# Substitutions in a minibinder against GldH

The target was the gliding motility lipoprotein GldH from a Flavobacteriales bacterium.

Target sequence: MKHASIIIRFMCCITLLTSCDPNRVYEENKAIEGDAWKVSEPLNFEAEITDTTQAYNVYLNVRNASHYGYRNLYMLVATTFPNEQVIQDTVQVLLANEAGEWLGSGMGDIWDSQVMWKHAVRFPMAGKYRFRLEQAMRVDPLPFIMEVGIRIEKFERP

Starting binder sequence: FFALLLAFFSPKDRQIAFKFLNELPNVERKLFEKFRNNEISPEEYRSEMKKELDKIRKKFIKKYPKHKEFYEYQYEYRIKFVKSYLKQ

A model of the two together, with the target as the first chain:
Amino acid sequence: MKHASIIIRFMCCITLLTSCDPNRVYEENKAIEGDAWKVSEPLNFEAEITDTTQAYNVYLNVRNASHYGYRNLYMLVATTFPNEQVIQDTVQVLLANEAGEWLGSGMGDIWDSQVMWKHAVRFPMAGKYRFRLEQAMRVDPLPFIMEVGIRIEKFERP
Amino acid sequence: FFALLLAFFSPKDRQIAFKFLNELPNVERKLFEKFRNNEISPEEYRSEMKKELDKIRKKFIKKYPKHKEFYEYQYEYRIKFVKSYLKQ
Repeated sequence: MKHASIIIRFMCCITLLTSCDPNRVYEENKAIEGDAWKVSEPLNFEAEITDTTQAYNVYLNVRNASHYGYRNLYMLVATTFPNEQVIQDTVQVLLANEAGEWLGSGMGDIWDSQVMWKHAVRFPMAGKYRFRLEQAMRVDPLPFIMEVGIRIEKFERP
Repeated sequence: FFALLLAFFSPKDRQIAFKFLNELPNVERKLFEKFRNNEISPEEYRSEMKKELDKIRKKFIKKYPKHKEFYEYQYEYRIKFVKSYLKQ
């Protein structure tokens, strides 16, 4: 019957959505204009957190070209809490090891890194959290940074 | 990382922790911008950052000794970053 077919298709869509990335709470990546990240062009992200008893992992996502000239990426991350209070973290993201080998996943000349920034943390209040990311390297614009993002996922203790 | 350890604090203790954390960004950003703009040397950046963060840390430890370890951690985390940043 047509209604049963619609229900089956709908259930398949729901199943696929829930099974693809079940712990993801938020993930957004933003492209860097001209693949060169300017200090004057910070990136802003907004995530909704509803469960203050849940532990989360928070990652910084970086896509770089193989020509990126450094093993790391320094960033300033300002976090605005739902009560409008602001904290700032200074973060070093490692993109390559001491031998110069890229740590991320690559195909061709493009490398994707998902770097743990916060492990098994809880958010102290429910609501909207805003993250403002600035590159903090001493090169401006910073070439060969193609995308930067944030991922928040639930952490379950093994 | 302890930035979100606030979830384990009582509501009152969280307000005190936010008061501490809200004093840091203006100092940090001011000195970082001076350094990035070549207005101060690497040595001045490290020494001034240590001095200003130490002042804030000591103030809060004196007034709210219950949370001494939280203030120490926040101080050390930030000093480690400055040292790492200047070594490359």

All structures and outcomes described here were computed predictions, and none was measured in a laboratory.

## F1K+N22Q+R78Q

The interface after F1K+N22Q+R78Q was predicted to be far less stable than with the starting design, which remained the baseline. Binder loop residue F1 had made no lasting contact, but N22 in helix 1 had rested against target Q85, and R78 in helix 3 had hydrogen-bonded to the backbone of target Q88. The variant could not be placed reliably on the target. Glutamine may have been too short to replace arginine at 78, although that substitution was not tested alone.

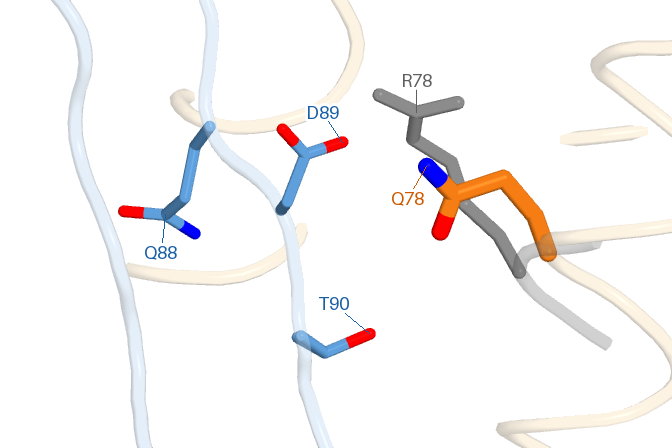
R78Q is shown with the variant overlaid on the baseline pose, with the old side chain gray, the new one orange and target Q88, D89 and T90 blue. Dashes in these pictures mark polar contacts in a single prediction; the text follows the consensus of the predictions, so the two can differ.

## L6D

The predicted binding outlook for L6D was negative, and the baseline was kept. Binder loop residue L6 had no consistent target partner, yet aspartate there left the binder's placement uncertain. No lost contact explained this, though a charge in this hydrophobic stretch may have disturbed the loop.

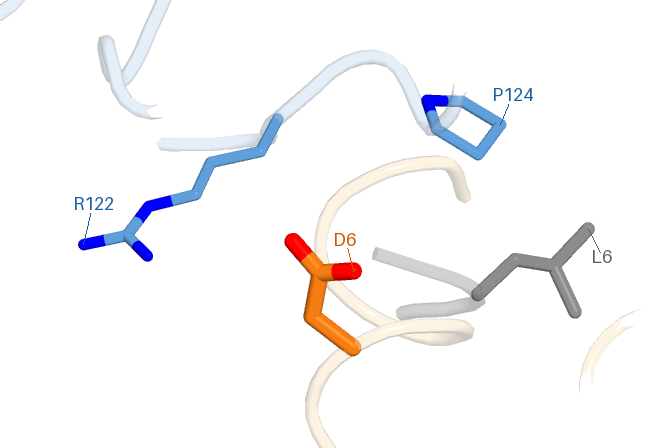
L6D is shown near target R122 and P124, with the variant overlaid on the baseline pose.

## L4Y+R78A

With L4Y+R78A, binding was expected to be far poorer, and neither substitution was retained. Binder loop residue L4 had not engaged the target steadily, whereas alanine at 78 removed the group that bonded to the backbone of target Q88. No dependable binding mode emerged. Suspicion again fell on losing R78, but the bulky tyrosine could also have contributed.

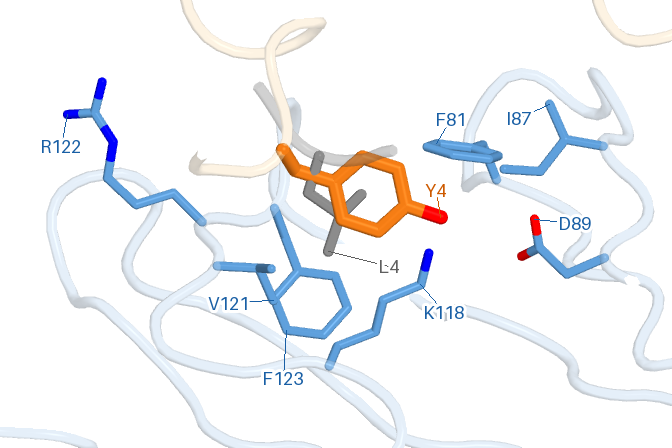
L4Y is shown with target residues including K118, V121, R122 and F123.

## R29V

The R29V variant was predicted to bind far less tightly than the baseline and was dropped. From helix 1, binder R29 had formed a hydrogen bond with target Q88 and a salt bridge with target E134. Short, nonpolar valine could supply neither, and the binder no longer settled into a clear position. This single substitution suggested that the site needed arginine's reach and charge, though valine's poor fit to helices may have added to the cost.

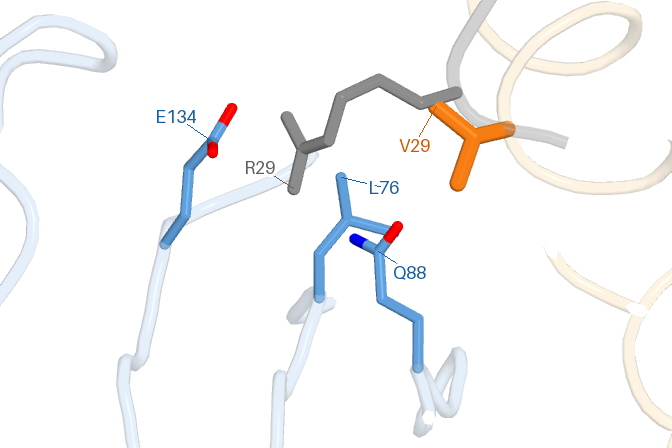
R29V is shown with target L76, Q88 and E134.

## L5F

The modelled complex bearing L5F was likely tighter than with the baseline, and this variant became the new baseline. Neither leucine nor phenylalanine at this binder loop position held a steady contact, but neighboring L6 began to lean on target F81. The benefit may therefore have been indirect, with the larger ring changing how the loop lay.

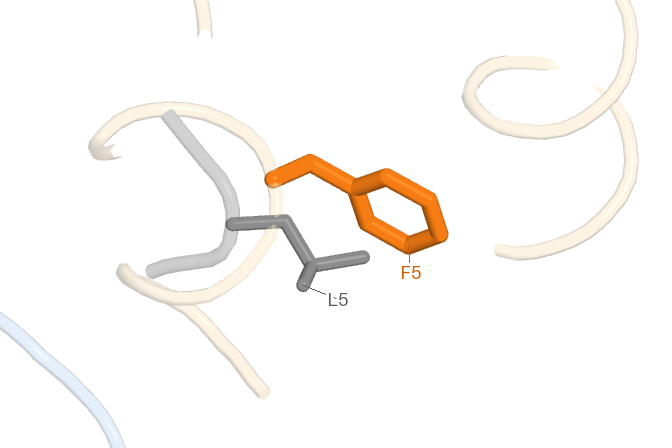
L5F is shown with no target residue close enough to be drawn.

## N38D+L86T

After N38D+L86T, the predicted interface was plausibly more stable, and both substitutions were carried forward. Binder loop residue N38 had lacked a partner, whereas the negatively charged D38 formed a salt bridge with target R138. Binder R36 also regained the salt bridge to target E134 seen in the starting design. Position 86, in binder helix 3, had no regular contact before or after. Charge pairing was the more visible explanation, but the two effects were not separated.

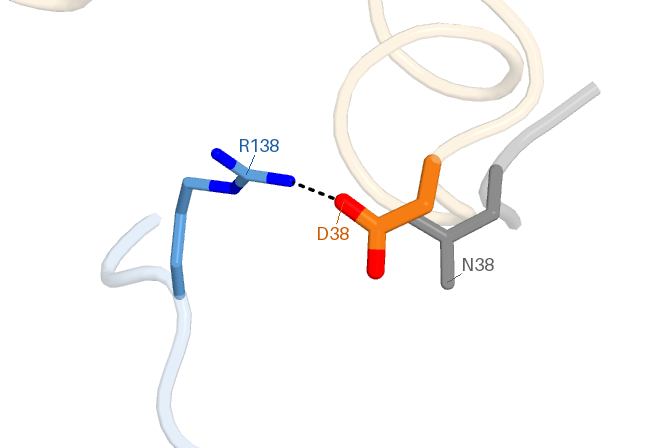
N38D is shown with target R138.

## E33I+R36F

The computed binding outlook for E33I+R36F was strongly negative, so the baseline stood. In binder helix 1, isoleucine removed the negative charge of E33 from beside target E134 but found no contact of its own. F36 lay against target V39, A136 and R138, at the price of the salt bridge from R36 to target E134. Binder F2 also lost touch with target K118. The new packing and the relief of repulsion apparently could not offset these losses.

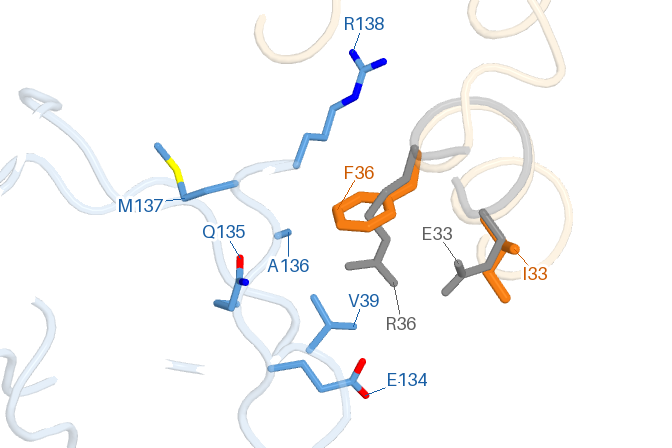
E33I+R36F is shown with target residues including V39, E134, A136 and R138.

## F81W

With F81W, binding was predicted to be better, and the variant became the baseline. In helix 3, binder F81 had rested on target Y74 and T90. Tryptophan kept those contacts, extended to target L76 and V91, and hydrogen-bonded to the backbone of V91. The indole seemed to suit this site in two ways: its larger face covered more hydrophobic surface, and its NH offered a donor that phenylalanine lacks.

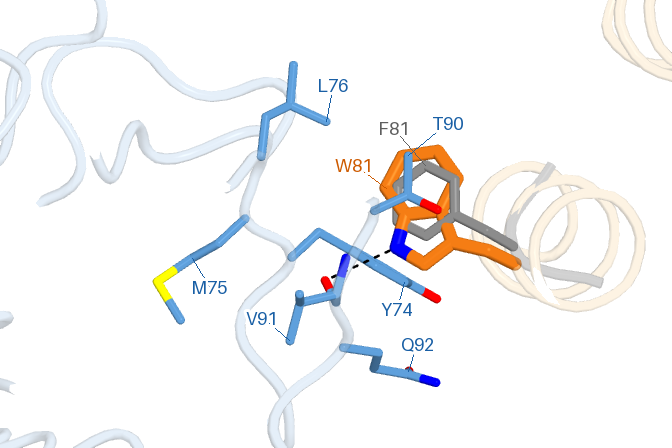
F81W is shown with target residues including Y74, L76, T90 and V91.

## A3N+L4S+F8L

The A3N+L4S+F8L variant was expected to bind more tightly than the baseline and replaced it. In the binder's N-terminal loop, A3 had only grazed target V121, and L4 had brushed target V121 and R122. Now N3 lay against target K118 and hydrogen-bonded to it, while S4 sat on target V121 and bonded to the backbone of R122. Binder L8 kept only a trace of the contact that F8 had made with target R122, and binder R14 picked up target P124. Small polar side chains may have anchored the loop better, though no single substitution could be credited.

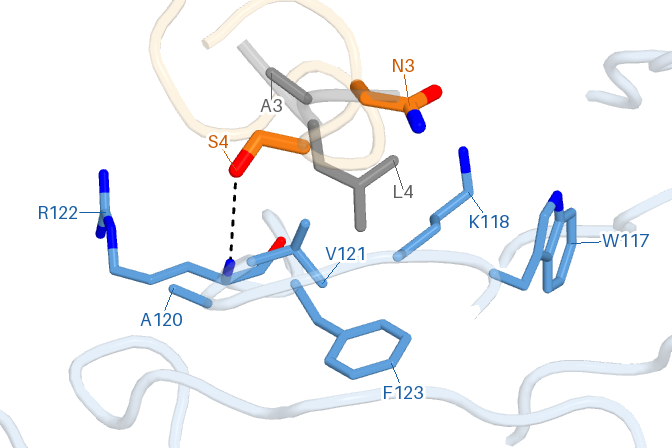
A3N+L4S is shown with target residues including K118, V121 and R122.

## F35Y

The modelled complex bearing F35Y was likely about as tight as with the baseline, and the substitution was not adopted. Either ring at this position in binder helix 1 lay against target R138. The variant added a hydrogen bond to that residue, but through the binder's backbone, so the new hydroxyl had no evident role.

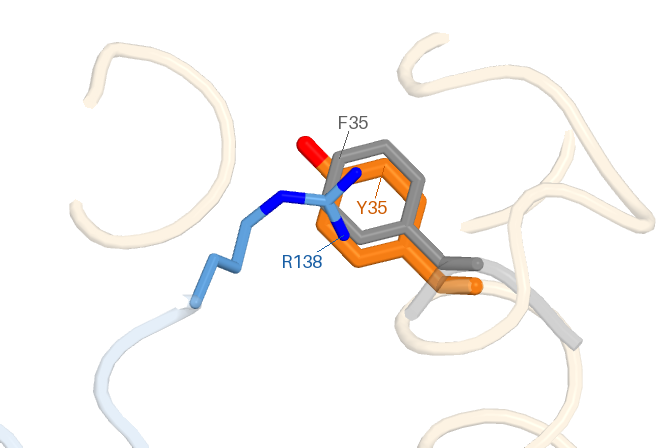
F35Y is shown with target R138.

## L21R+R78I+S84A

The computed interface after L21R+R78I+S84A was plausibly far less stable, and the variant was discarded. Binder L21 in helix 1 had made hydrophobic contact with target I87. In helix 3, R78 had bonded to the backbone of target Q88 and paired with target D89, while S84 had hydrogen-bonded to target Y74 and Q92. The variant had no trustworthy placement. It put a charge at a nonpolar contact and removed two polar side chains, and any of these changes could have been responsible.

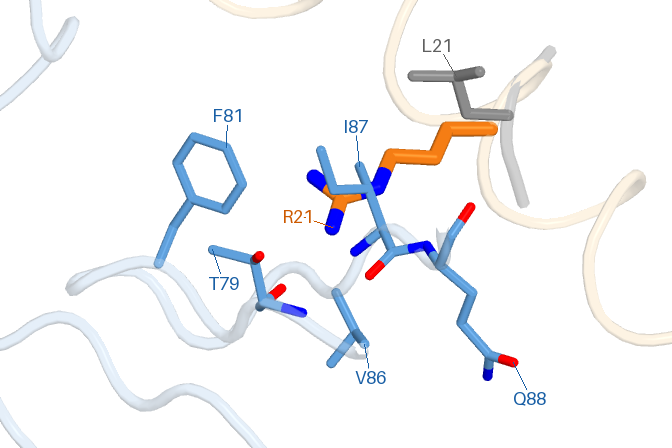
L21R is shown near target residues including T79, F81 and I87, with the variant overlaid on the baseline pose.

## E28N

For E28N, the predicted binding outlook was sharply negative, and the baseline was unchanged. Binder E28 in helix 1 had only skimmed target T90, and asparagine made no persistent contact. So small a change at the interface did not explain so large a loss. Asparagine's lower helix propensity, or the missing charge, may have affected the binder's own structure.

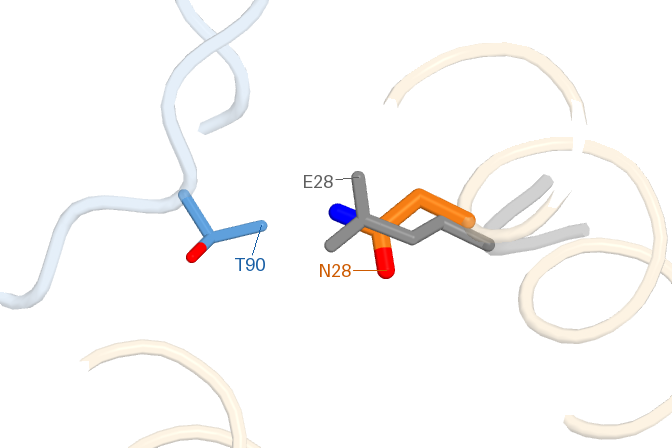
E28N is shown with target T90.

## S84D

With S84D, binding was expected to be poorer, so serine stayed. Near the end of binder helix 3, aspartate preserved the backbone hydrogen bond to target Y74 but lost the side-chain bonds that serine had made to target Y74 and Q92. Elsewhere, binder R29 gained a bond to target Q88, and binder R14 left target P124. The loss may have reflected the fact that a hydroxyl can both donate and accept hydrogen bonds, whereas a carboxylate only accepts them.

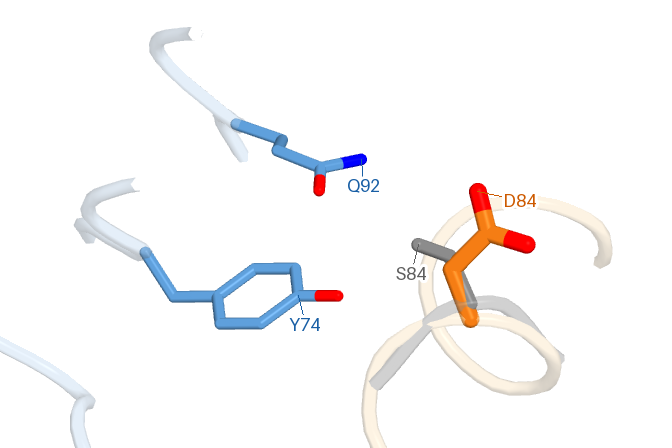
S84D is shown with target Y74 and Q92.

## P25M

The complex bearing P25M was predicted to be tighter, and this variant became the baseline. In binder helix 1, P25 had touched target Q88, and the longer methionine reached target V86 as well. Binder N3 gained a bond to the backbone of target W117, although the hydrogen bond from binder N22 to target Q85 and the salt bridge from binder R78 to target D89 disappeared. Broader packing along the target strand could explain the gain, as could removing a proline from a helix.

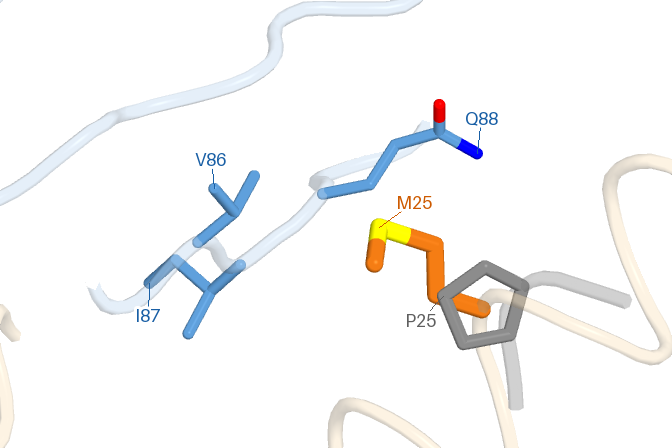
P25M is shown with target V86, I87 and Q88.

## A7G+S84D

After A7G+S84D, the modelled interface was plausibly about as stable as before, and the baseline was kept. Binder loop residue A7 had nestled against target R122, F123 and P124, and glycine traded that packing for a bond between its backbone and that of R122. Binder D84 again kept only the backbone bond to target Y74. Glycine may have offset a cost of aspartate, or S84D may have cost less here because serine no longer bonded to target Q92 in this baseline.

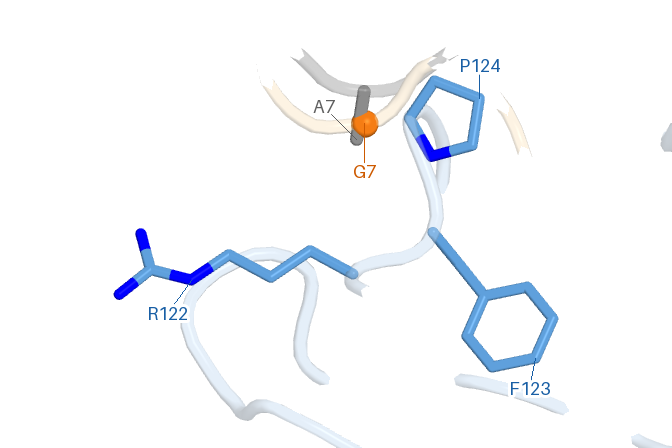
A7G is shown with target R122, F123 and P124.

## A3N+L4S+L5F+F8L+P25M+N38D+F81W+L86T

The best design was the baseline established by P25M. It had a confidently modelled interface and was predicted to bind far better than the starting design.

Final binder sequence: FFNSFLALFSPKDRQIAFKFLNELMNVERKLFEKFRNDEISPEEYRSEMKKELDKIRKKFIKKYPKHKEFYEYQYEYRIKWVKSYTKQ

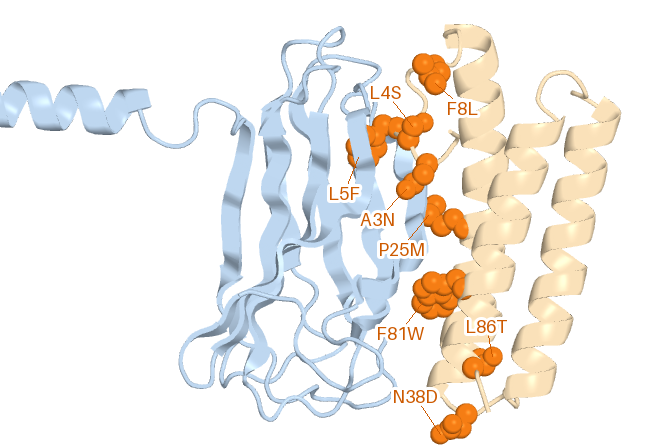
The final complex is shown with the target pale blue, the binder pale orange and the side chains that differ from the start as orange spheres.

## What the predictions favored against GldH

The predictions favored hydrophobic packing from two binder helices, supported by specific polar bonds. In helix 1, methionine at 25 covered target V86 and Q88, while F18 and L21 met target I87, and F32 met target L76 and A136. In helix 3, tryptophan at 81 combined broad packing with a bond to the target backbone. Binder Y77 and Y85 also bonded to that backbone, though they, like F18 and F32, were never varied.

Among the binder's polar residues, the predictions favored arginine at 29 facing target E134, serine at 84 beside target Y74 and, for unclear reasons, glutamate at 28. Arginines at 36 and 78 also appeared worth keeping, although they were only replaced in combinations. Binder D38 was less certain, since its salt bridge to target R138 did not persist in the final complex.

In the binder's N-terminal loop, the favored pattern was small polar residues at 3 and 4 beside phenylalanine at 5. Although F5 had no steady partner when introduced, it ended up against a largely aromatic target patch that included F81, W117, F123 and F131.

The predictions argued against aspartate at binder position 6 and against exchanging the interface arginines for uncharged residues. Added hydrophobic bulk was favored at 5, 25 and 81, where the side chain it replaced had made no polar bond to the target.